# Mutating a minibinder against a Paenibacillus methyltransferase

The target, a Paenibacillus methyltransferase family protein, or possibly one domain of it: MIWGWLPDNLFDFVIARLLFLHIHDPLLAAREIYRVLKPGGKLVIIDVDDGIFGVVHPDLDVLPTVLKKVANHMAKKGGNRHIGRSVPRLLSQAGFTQIDMDTVTKHSDIHGIAGFKRQFDSKRFAAFFHSGIITEQEYERMSSASEQLFNDTESYAMMLFVMAYGQKPKFEVTGE

The starting minibinder, 64 residues long: DDDDDDDLVAIALTLTVKNDDGKERTGIIFYIGSFSVRPIKINGQEIPVPSDLDLERVLRILLR

In silico complex, binder last:
């Protein structure tokens, strides 16, 4: 939609933060970004992969199970919480070169434990329970852990995001 | 049904920056999510940015 209104070769760079996990057709999105980039323009995608979600202290043994259930729910809606592992192939398929990958760390030493309120919001867990995504026991365990996380001076949290790079070629190879 | 009770916000904004060689570069930022937004100032332009995005690091990589 908004992509169709933009001309070719418009931008020197594009940054897409937590966009691709929500996109039904990520390859089409990558191709539209390629189109609107100038030759030599660069794309950075910052997104999730629950295989390297992160850690919390105190440890929360139900977290992997809850993450899997949430990811399955999002998949039914066309999302993908494992999109991070797919991004290098998406970039390649869309025509980007100079593809590279890194990680971005969000952690409580920099952002405070308060910076994780969205991730560990008990209202969010209640919504998951009432929607049938997680069990009552999982909801109660997650809510108890959230309370402990925000009230314990020894708690900490760290999340990882995939950060992938690609560059639109500076010139096309004609005759290929 | 869906779960539109989330505070998902979709933002697209353009940004013009000047790198170390003085050349202006223009880009677009897309971000989605339930997040706090804080303004930062880049080259005289005030930009709303998710508080957990290290935009300066990303721009240094992009503008090399």
């Amino acid at each position: 939609m908004i992509w169709g209104w933009l001309p070719d070769n418009l931008f020197d760079f594009v940054i897409a933060r937590l966009l691709f996990l929500h996109i039904h057709d990520p390859l089409l999105a990558a191709r539209e970004i390629y189109r609107v980039l100038k030759p030599g323009g660069k794309l950075v995608i910052i997104d999730v992969d629950d295989g390297i979600f992160g850690v919390v202290h105190p440890d929360l043994d139900v977290l992997p199970t809850v993450l899997k259930k949430v990811a399955n729910h999002m998949a039914k809606k066309g999302g993908n919480r494992h999109i991070g592992r797919s991004v290098p192939r998406l970039l390649s398929q869309a025509g980007f070169t100079q593809i590279d990958m890194d990680t971005v760390t969000k952690h409580s030493d920099i952002h405070g434990i308060a910076g994780f309120k969205r991730q560990f919001d008990s209202k969010r867990f209640a919504a998951f329970f009432h929607s049938g995504i997680i069990t009552e026991q999982e909801y109660e365990r997650m809510s108890s852990a959230s309370e402990q996380l925000f009230n314990d001076t020894e708690s900490y949290a760290m999340m990882l995001f995939v950060m992938a790079y690609g560059q639109k070629p500076k010139f096309e190879v004609t005759g290929e | 049904d869906d779960d539109d009770d989330d505070d998902l916000v979709a933002i697209a904004l353009t940004l013009t920056v000047k790198n170390d060689d003085g050349k202006e570069r223009t880009g677009i930022i897309f971000y989605i999510g339930s997040f706090s937004v804080r303004p930062i100032k880049i080259n005289g332009q005030e930009i709303p940015v998710p508080s957990d995005l290290d935009l300066e690091r990303v721009l240094r990589i992009l503008l090399r």

The starting binder lays its second strand alongside the target's Phe13 to Arg17 strand, backbone to backbone. Its helix rests against the target's Phe13, Ile15, Val44 and Tyr165. All structures and binding effects here are computed, not measured, and may be mistaken.

Each mutant is built on, and compared with, the current lead, meaning the best design so far.

## L8P/L62A

The binder's loop residue Leu8 grazes target His22, while its helical Leu62 packs against target Phe13, Ile15, Lys42 and Val44. Can L8P/L62A out-bind the starting design?

Yes, the prediction says it can, and both mutations carry forward. The pose shifts: Pro8 settles against His22, Ala62 keeps Phe13 and Ile15, and binder Leu53 reaches target Arg17 and Phe161. A smaller side chain may let the helix reseat, though either mutation could be responsible.

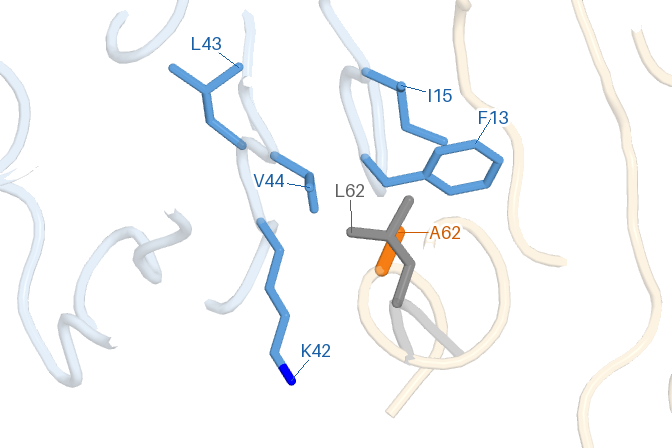
L62A beside target Phe13, Ile15, Lys42 and Val44, with the old side chain gray, the new one orange and target residues blue. These views use one predicted model apiece and draw its polar contacts as dashes; the text goes by what most predictions agree on, which may be fewer bonds.

## R25K

Arg25, on the binder's second strand, leans on target Asp12 and Phe13. Is R25K a good idea or a bad one for binding?

A good one: predicted affinity rises, and Lys25 joins the current lead. Lysine keeps the positive charge and touches the same residues, so the contacts don't explain the gain.

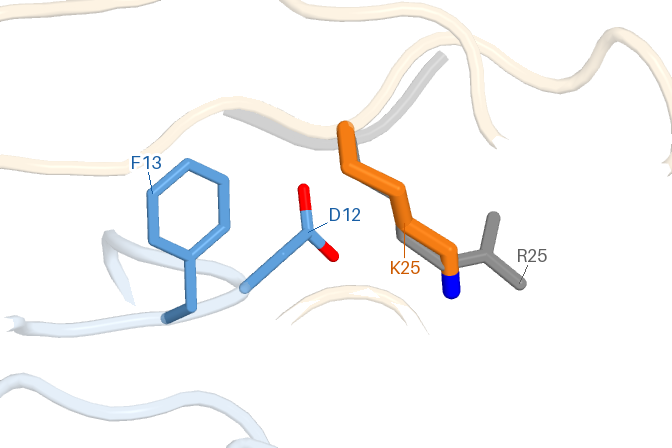
R25K beside target Asp12 and Phe13.

## K25E/Y31F/L53M

The binder's Lys25 touches target Asp12 and Phe13, its strand residue Tyr31 touches Arg17, and its loop residue Leu53 touches Arg17 and Phe161. What affinity change is expected from K25E/Y31F/L53M?

A decrease. Phe31 and Met53 keep those contacts, and Met53 adds target Val104, but Glu25 puts a negative charge near Asp12. Repulsion is a plausible cause, though it isn't tested alone.

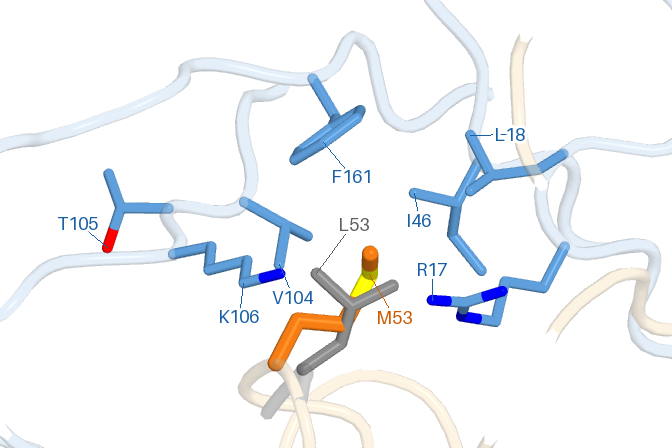
L53M among target Arg17, Val104 and Phe161.

## I28T/Y31F

Binder Ile28 packs against target Phe11 and Val14, its backbone paired with Phe13 and Ile15. Binder Tyr31 rests on Arg17. With I28T/Y31F, would the binder hold on more firmly?

No, far less firmly, in the model. Thr28 pairs with Asp12 and Phe13 instead, and Phe31 moves to Ile15, so the strand has slipped along the target. Small, polar threonine may anchor it less well than isoleucine.

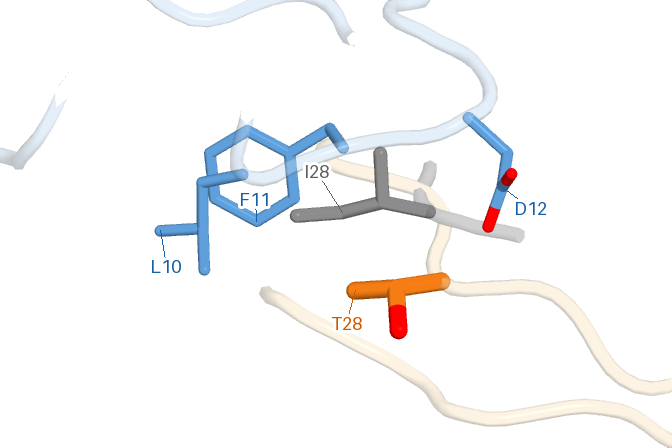
I28T near target Leu10, Phe11 and Asp12, with the old binder laid onto the new pose.

## D6E/P50L

Asp6, in the binder's acidic tail, forms a salt bridge with target Lys77, and Pro50, on its fourth strand, packs against Arg17. Does D6E/P50L leave binding intact?

No, predicted binding suffers. Glu6 keeps the salt bridge, whereas Leu50 finds no lasting contact. That points tentatively to the loss of proline's packing or rigidity.

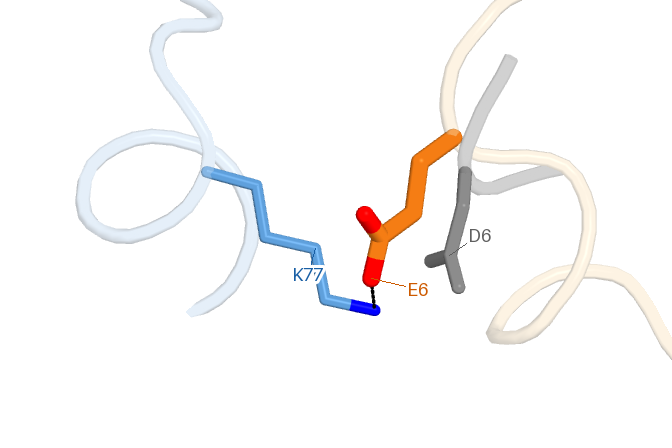
D6E beside target Lys77.

## K25G/I28T/D52I

Binder Lys25 touches target Asp12 and Phe13, and Ile28 sits on Phe11 and Val14. The binder's loop residue Asp52 forms a salt bridge with target Arg17 and touches Lys106. Is K25G/I28T/D52I tolerated without loss of affinity?

No, the computed loss is large. Gly25 and Ile52 lose touch with the target, and Thr28 hydrogen-bonds to Leu10 and Asp12 in a shifted pose. Both threonine mutants slip alike, which casts suspicion on position 28.

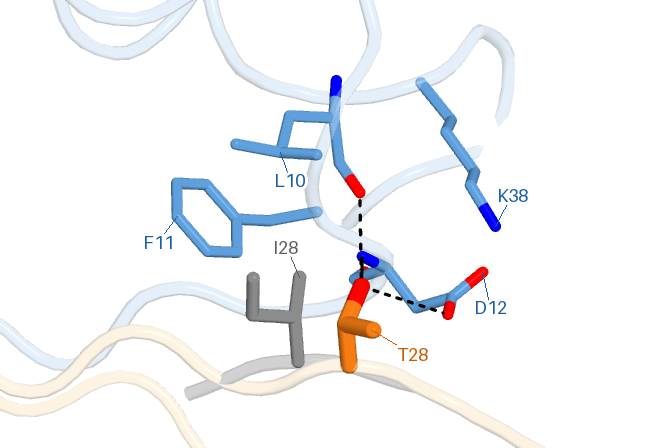
I28T near target Leu10, Phe11 and Asp12, with the old binder overlaid on the new pose.

## I61P

Ile61, in the binder's helix, packs against target Met163 and Tyr165. Can I61P bind more tightly than the current lead?

No, it is predicted to fall far short. Pro61 keeps Tyr165 but loses Met163. Proline also lacks the backbone NH that a helical hydrogen bond needs, so it probably disturbs the helix too.

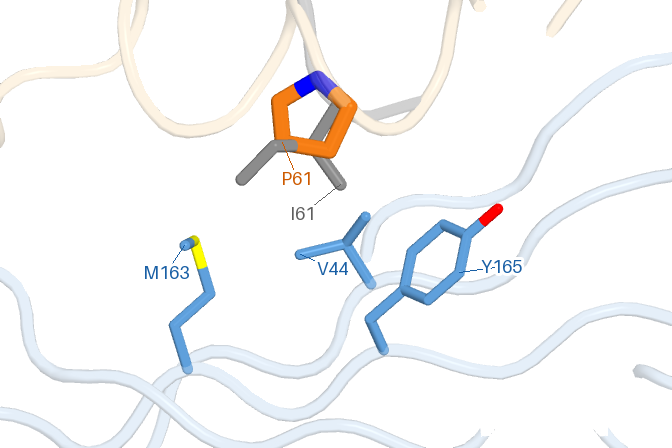
I61P near target Val44, Met163 and Tyr165.

## F30D/D52N

Binder Phe30 nestles among target Met1, Trp3, Val14 and Leu19, its backbone paired with Ile15 and Arg17. Binder Asp52 bridges to Arg17. Is F30D/D52N good or bad for binding?

Bad: predicted binding drops sharply, and the model cannot place the binder reliably. There are no trustworthy contacts to read, but replacing an aromatic ring with a charge in a hydrophobic patch is the likelier cause.

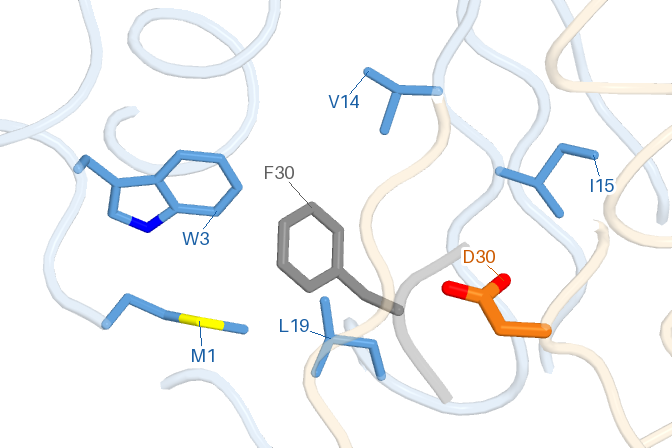
F30D near target Trp3, Val14 and Leu19, with the mutant laid onto the earlier design's pose.

## G27V

Gly27, on the binder's pairing strand, only brushes target Phe11 and Phe13. How is G27V expected to change affinity?

It lowers it. Val27 packs against Phe13, but binder Lys25 loses that ring, and the helix gives up contacts with target Thr103 and Ile46. The added bulk seems to displace its neighbors.

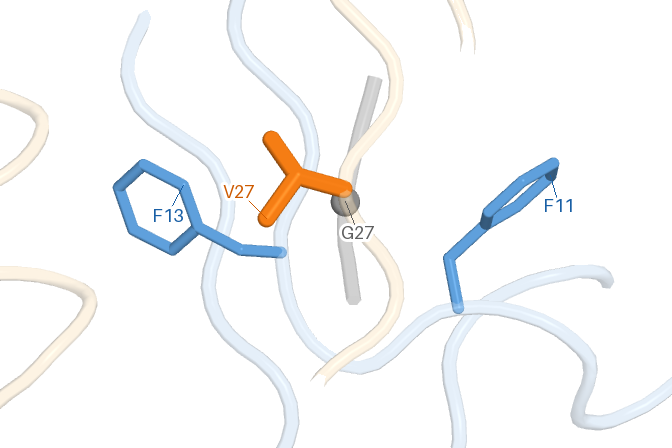
G27V beside target Phe11 and Phe13.

## P8N/R57P/V58A

Binder Pro8 touches target His22. In the helix, Arg57 forms a salt bridge with target Asp102 and a hydrogen bond to Thr103, while Val58 packs against Ile15, Val44, Ile46 and Met163. Would P8N/R57P/V58A tighten the grip?

No, the modelled grip is about the same, and the current lead stays. Asn8 loses His22 and Pro57 loses the polar contacts, but Pro57 picks up Met163, the one partner Ala58 drops. Repacking may offset the losses, and proline is probably easier to accommodate this early in the helix.

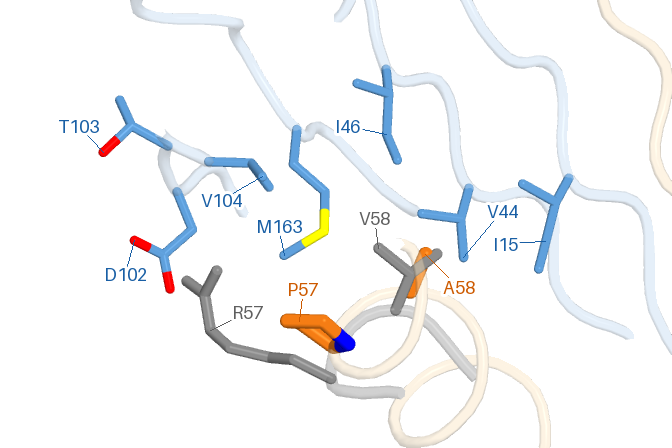
V58A and R57P near target Ile15, Val44, Ile46, Asp102 and Met163.

## Y31F/D52E

Binder Tyr31 and Asp52 both meet target Arg17, the aspartate through a salt bridge. Does binding survive Y31F/D52E intact?

No, it is predicted to weaken. Phe31 still packs against Arg17, but the longer Glu52 merely skims Arg17, Lys106 and His111. Either a poorer fit at 52 or the missing tyrosine hydroxyl could be responsible.

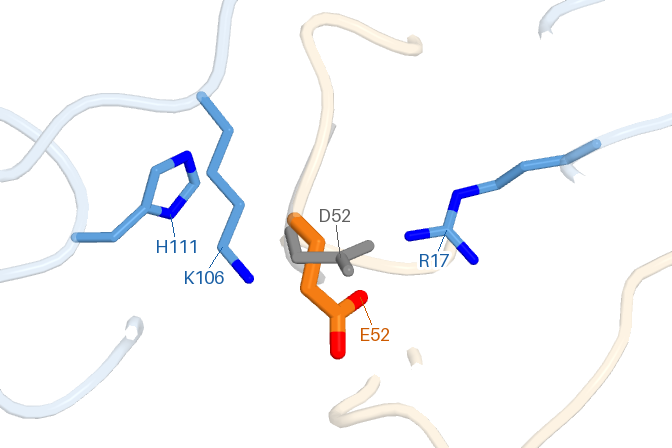
D52E near target Arg17, Lys106 and His111.

## K25N/I28W/D52E

Binder Lys25 lies against target Asp12 and Phe13, Ile28 against Phe11 and Val14, and Asp52 against Arg17 and Lys106. Can the binder take K25N/I28W/D52E without losing affinity?

No, computed affinity falls steeply. Asn25 keeps its neighbors and Glu52 bridges to both Arg17 and Lys106. Trp28 preserves the strand pairing but trades Val14 for Trp3 and Leu6, and the binder loses target His22. Tryptophan may be too large here, though the three effects can't be separated.

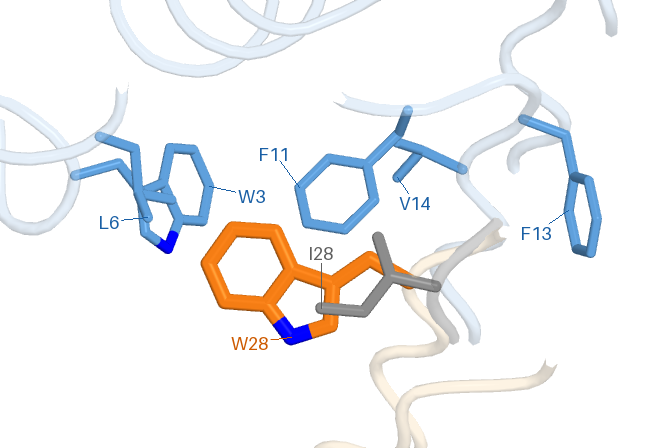
I28W among target Trp3, Leu6, Phe11 and Val14.

## I28Q/F30Y/L53Y

Binder Ile28 and Phe30 cover the target's hydrophobic patch around Val14, and Leu53 touches Arg17 and Phe161. Can I28Q/F30Y/L53Y beat the current lead?

No, it trails far behind in the prediction. The strand slips again: Gln28 pairs with Asp12 and Phe13, Tyr30 with Phe13 and Ile15, and Tyr53 moves to Thr105 and His111. As with threonine, a polar residue at 28 may favor this displaced alignment.

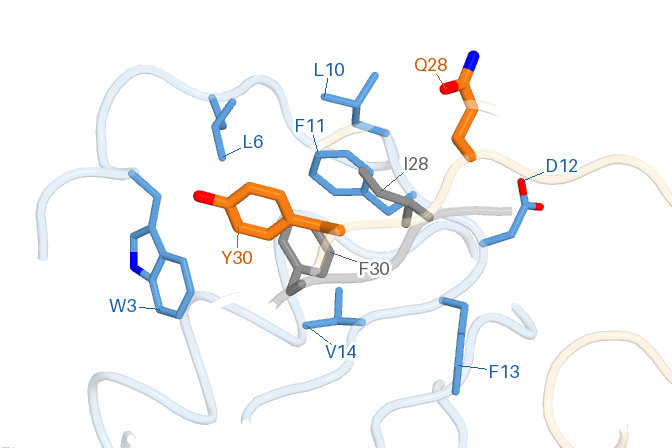
F30Y and I28Q near target Trp3, Phe11, Asp12 and Val14, with the old binder laid onto the new pose.

## L53R

Binder Leu53 packs against target Arg17 and Phe161. Is L53R a good move or a bad one for binding?

A bad one, as modelled affinity drops. Arg53 leaves both partners and just grazes target Ile110. A positive charge probably fits poorly beside Arg17, where leucine offered neutral packing.

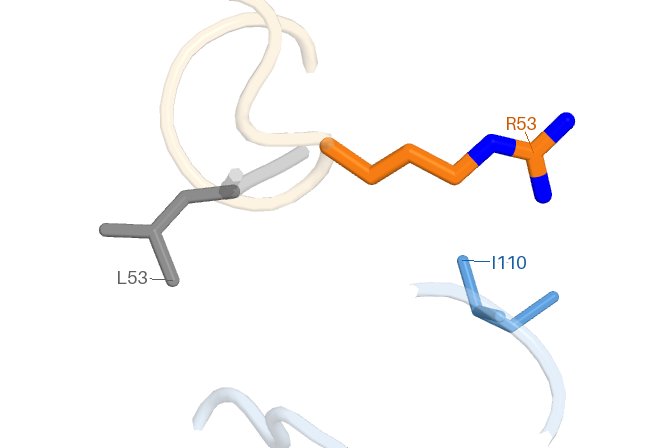
L53R near target Ile110, with the old binder overlaid on the new pose.

## A10I/Q45T/D52N

The binder's loop residue Ala10 brushes target Met1 and Leu19, Gln45 on its fourth strand has no regular partner, and Asp52 bridges to Arg17. What should A10I/Q45T/D52N do to predicted affinity?

Raise it, and all three mutations carry forward. Ile10 packs against Leu19, while Thr45 and Asn52 make no lasting contact. The binder's tail steps in, with Asp2 bridging to target Arg17 and Lys106, and Asp4 to Arg81. The new packing and the repositioned tail may both help. Asp52's salt bridge is evidently replaceable, which strengthens the case against F30D earlier.

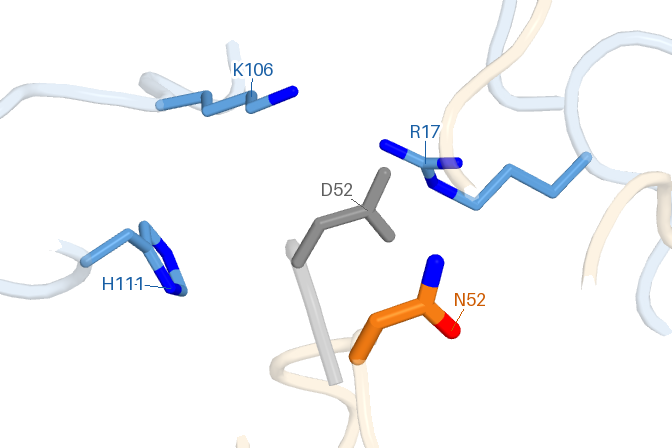
D52N near target Arg17, Lys106 and His111.

## I32P

Ile32, in the loop after the binder's pairing strand, packs against target Leu18. Would I32P give a firmer hold?

No, the predicted hold is looser. Pro32 still touches Leu18, but the tail loses salt bridges to target Lys106, Arg81 and Arg118. Proline may constrain the loop in a way that moves the tail.

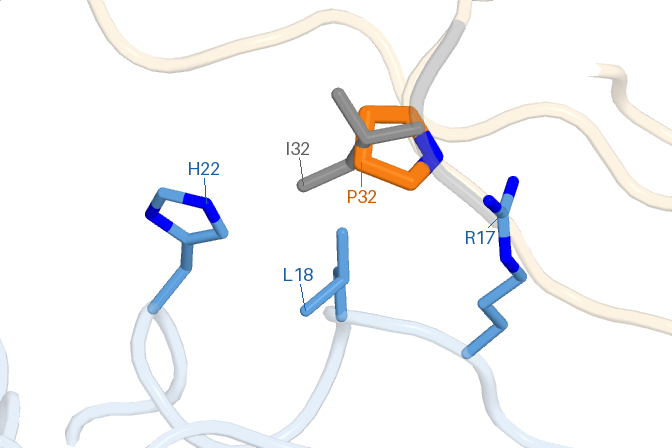
I32P near target Arg17, Leu18 and His22.

## D5I/V9D

In the binder's tail, Asp5 forms a salt bridge with target Arg118, while nearby Val9 has no consistent partner. Does D5I/V9D preserve binding?

No, computed binding declines. Ile5 packs against target Val70, Met74, Arg124 and Phe128, and Asp9 stays unengaged. The new packing apparently fails to repay the lost salt bridge, a cost of aspartate at 9, or both.

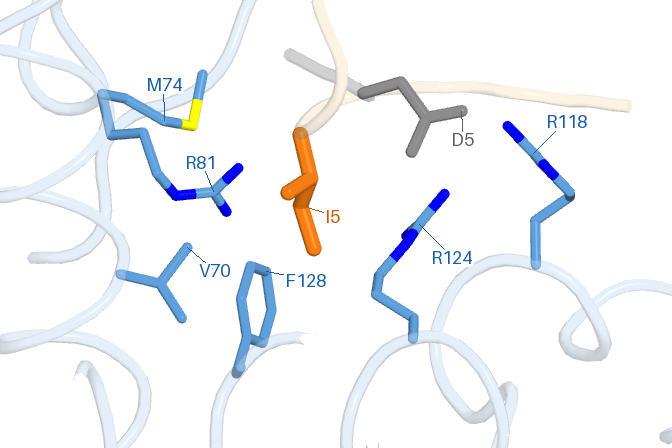
D5I near target Val70, Met74, Arg118, Arg124 and Phe128.

## K23N/G33A

Neither Lys23, on the binder's second strand, nor Gly33, in the following loop, keeps contact with the target. Is K23N/G33A tolerated with no cost in affinity?

No, the predicted cost is heavy. Neither new side chain engages the target, yet binder Asp2 and Asp4 lose their salt bridges to Arg17, Lys106 and Arg81. The effect is presumably indirect.

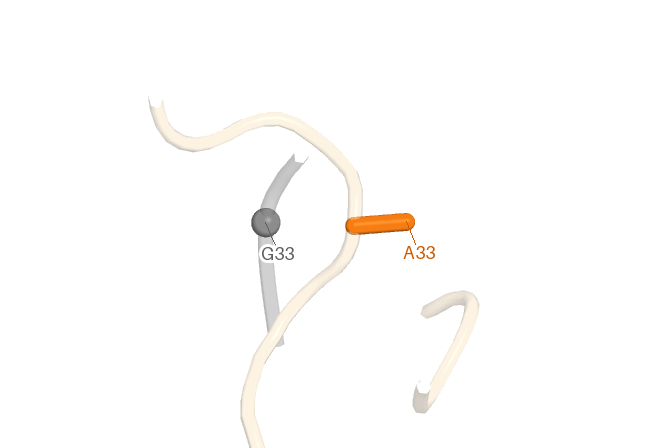
G33A, with no target residue close enough to draw.

## G33A

Here binder Gly33, with no target partner of its own, changes alone. Can G33A out-bind the current lead?

No, it falls far short in the model, so this mutation is enough to account for the previous drop. Ala33 stays clear of the target, but binder Asp2 again loses Arg17 and Lys106. Glycine can adopt backbone angles that alanine disfavors, and this loop may need them.

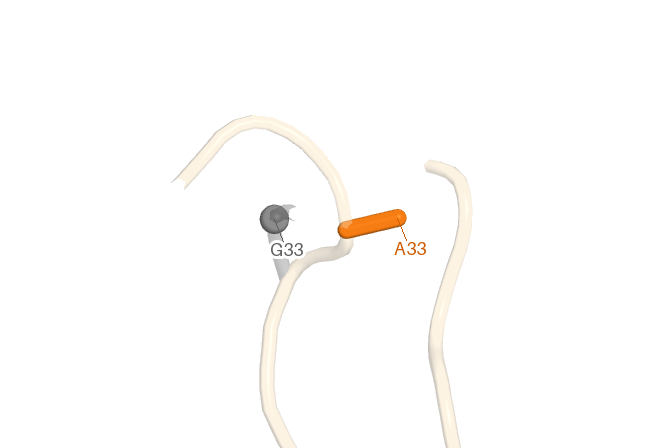
G33A on its own, with no target residue near enough to show.

## What this target wants from a binder

The best design combines L8P, A10I, R25K, Q45T, D52N and L62A. It is predicted to bind far better than the start, with a confidently modelled interface.

Its sequence: DDDDDDDPVIIALTLTVKNDDGKEKTGIIFYIGSFSVRPIKINGTEIPVPSNLDLERVLRIALR

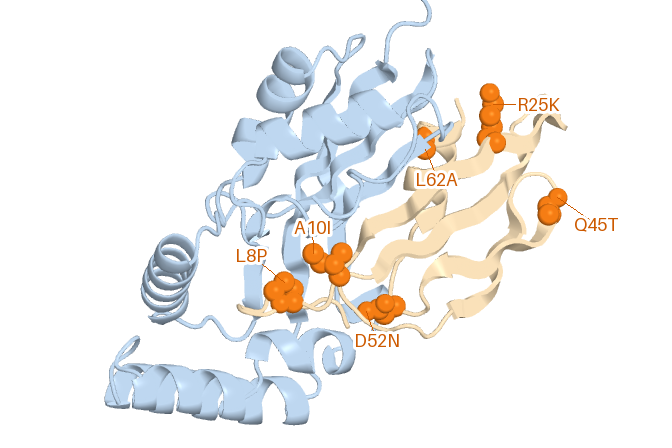
The final complex, with the target pale blue, the binder pale orange and side chains that differ from the start as orange spheres.

The predictions favor a binder strand paired with target Asp12 to Arg17, with Ile28 and Phe30 covering the hydrophobic patch of Trp3, Phe11, Val14 and Leu19. Every mutant that changes either residue does far worse, though always alongside other mutations. Nearby, the model prefers lysine to arginine at binder position 25, and glycine to valine at 27.

The favored helix presents nonpolar side chains to target Phe13, Ile15, Val44, Met163 and Tyr165, with isoleucine at 61, while alanine suffices at 58 and 62. Leucine at 53 suits the spot beside target Arg17. An acidic tail complements the target's Arg17, Arg81, Lys106, Arg118 and Arg124, and can stand in for an acid at 52.

The predictions argue against polar or oversized residues at binder position 28, a charge at 30, arginine at 53, and proline at 32 or 61. They also favor keeping Gly33, which seems to support the interface without touching the target.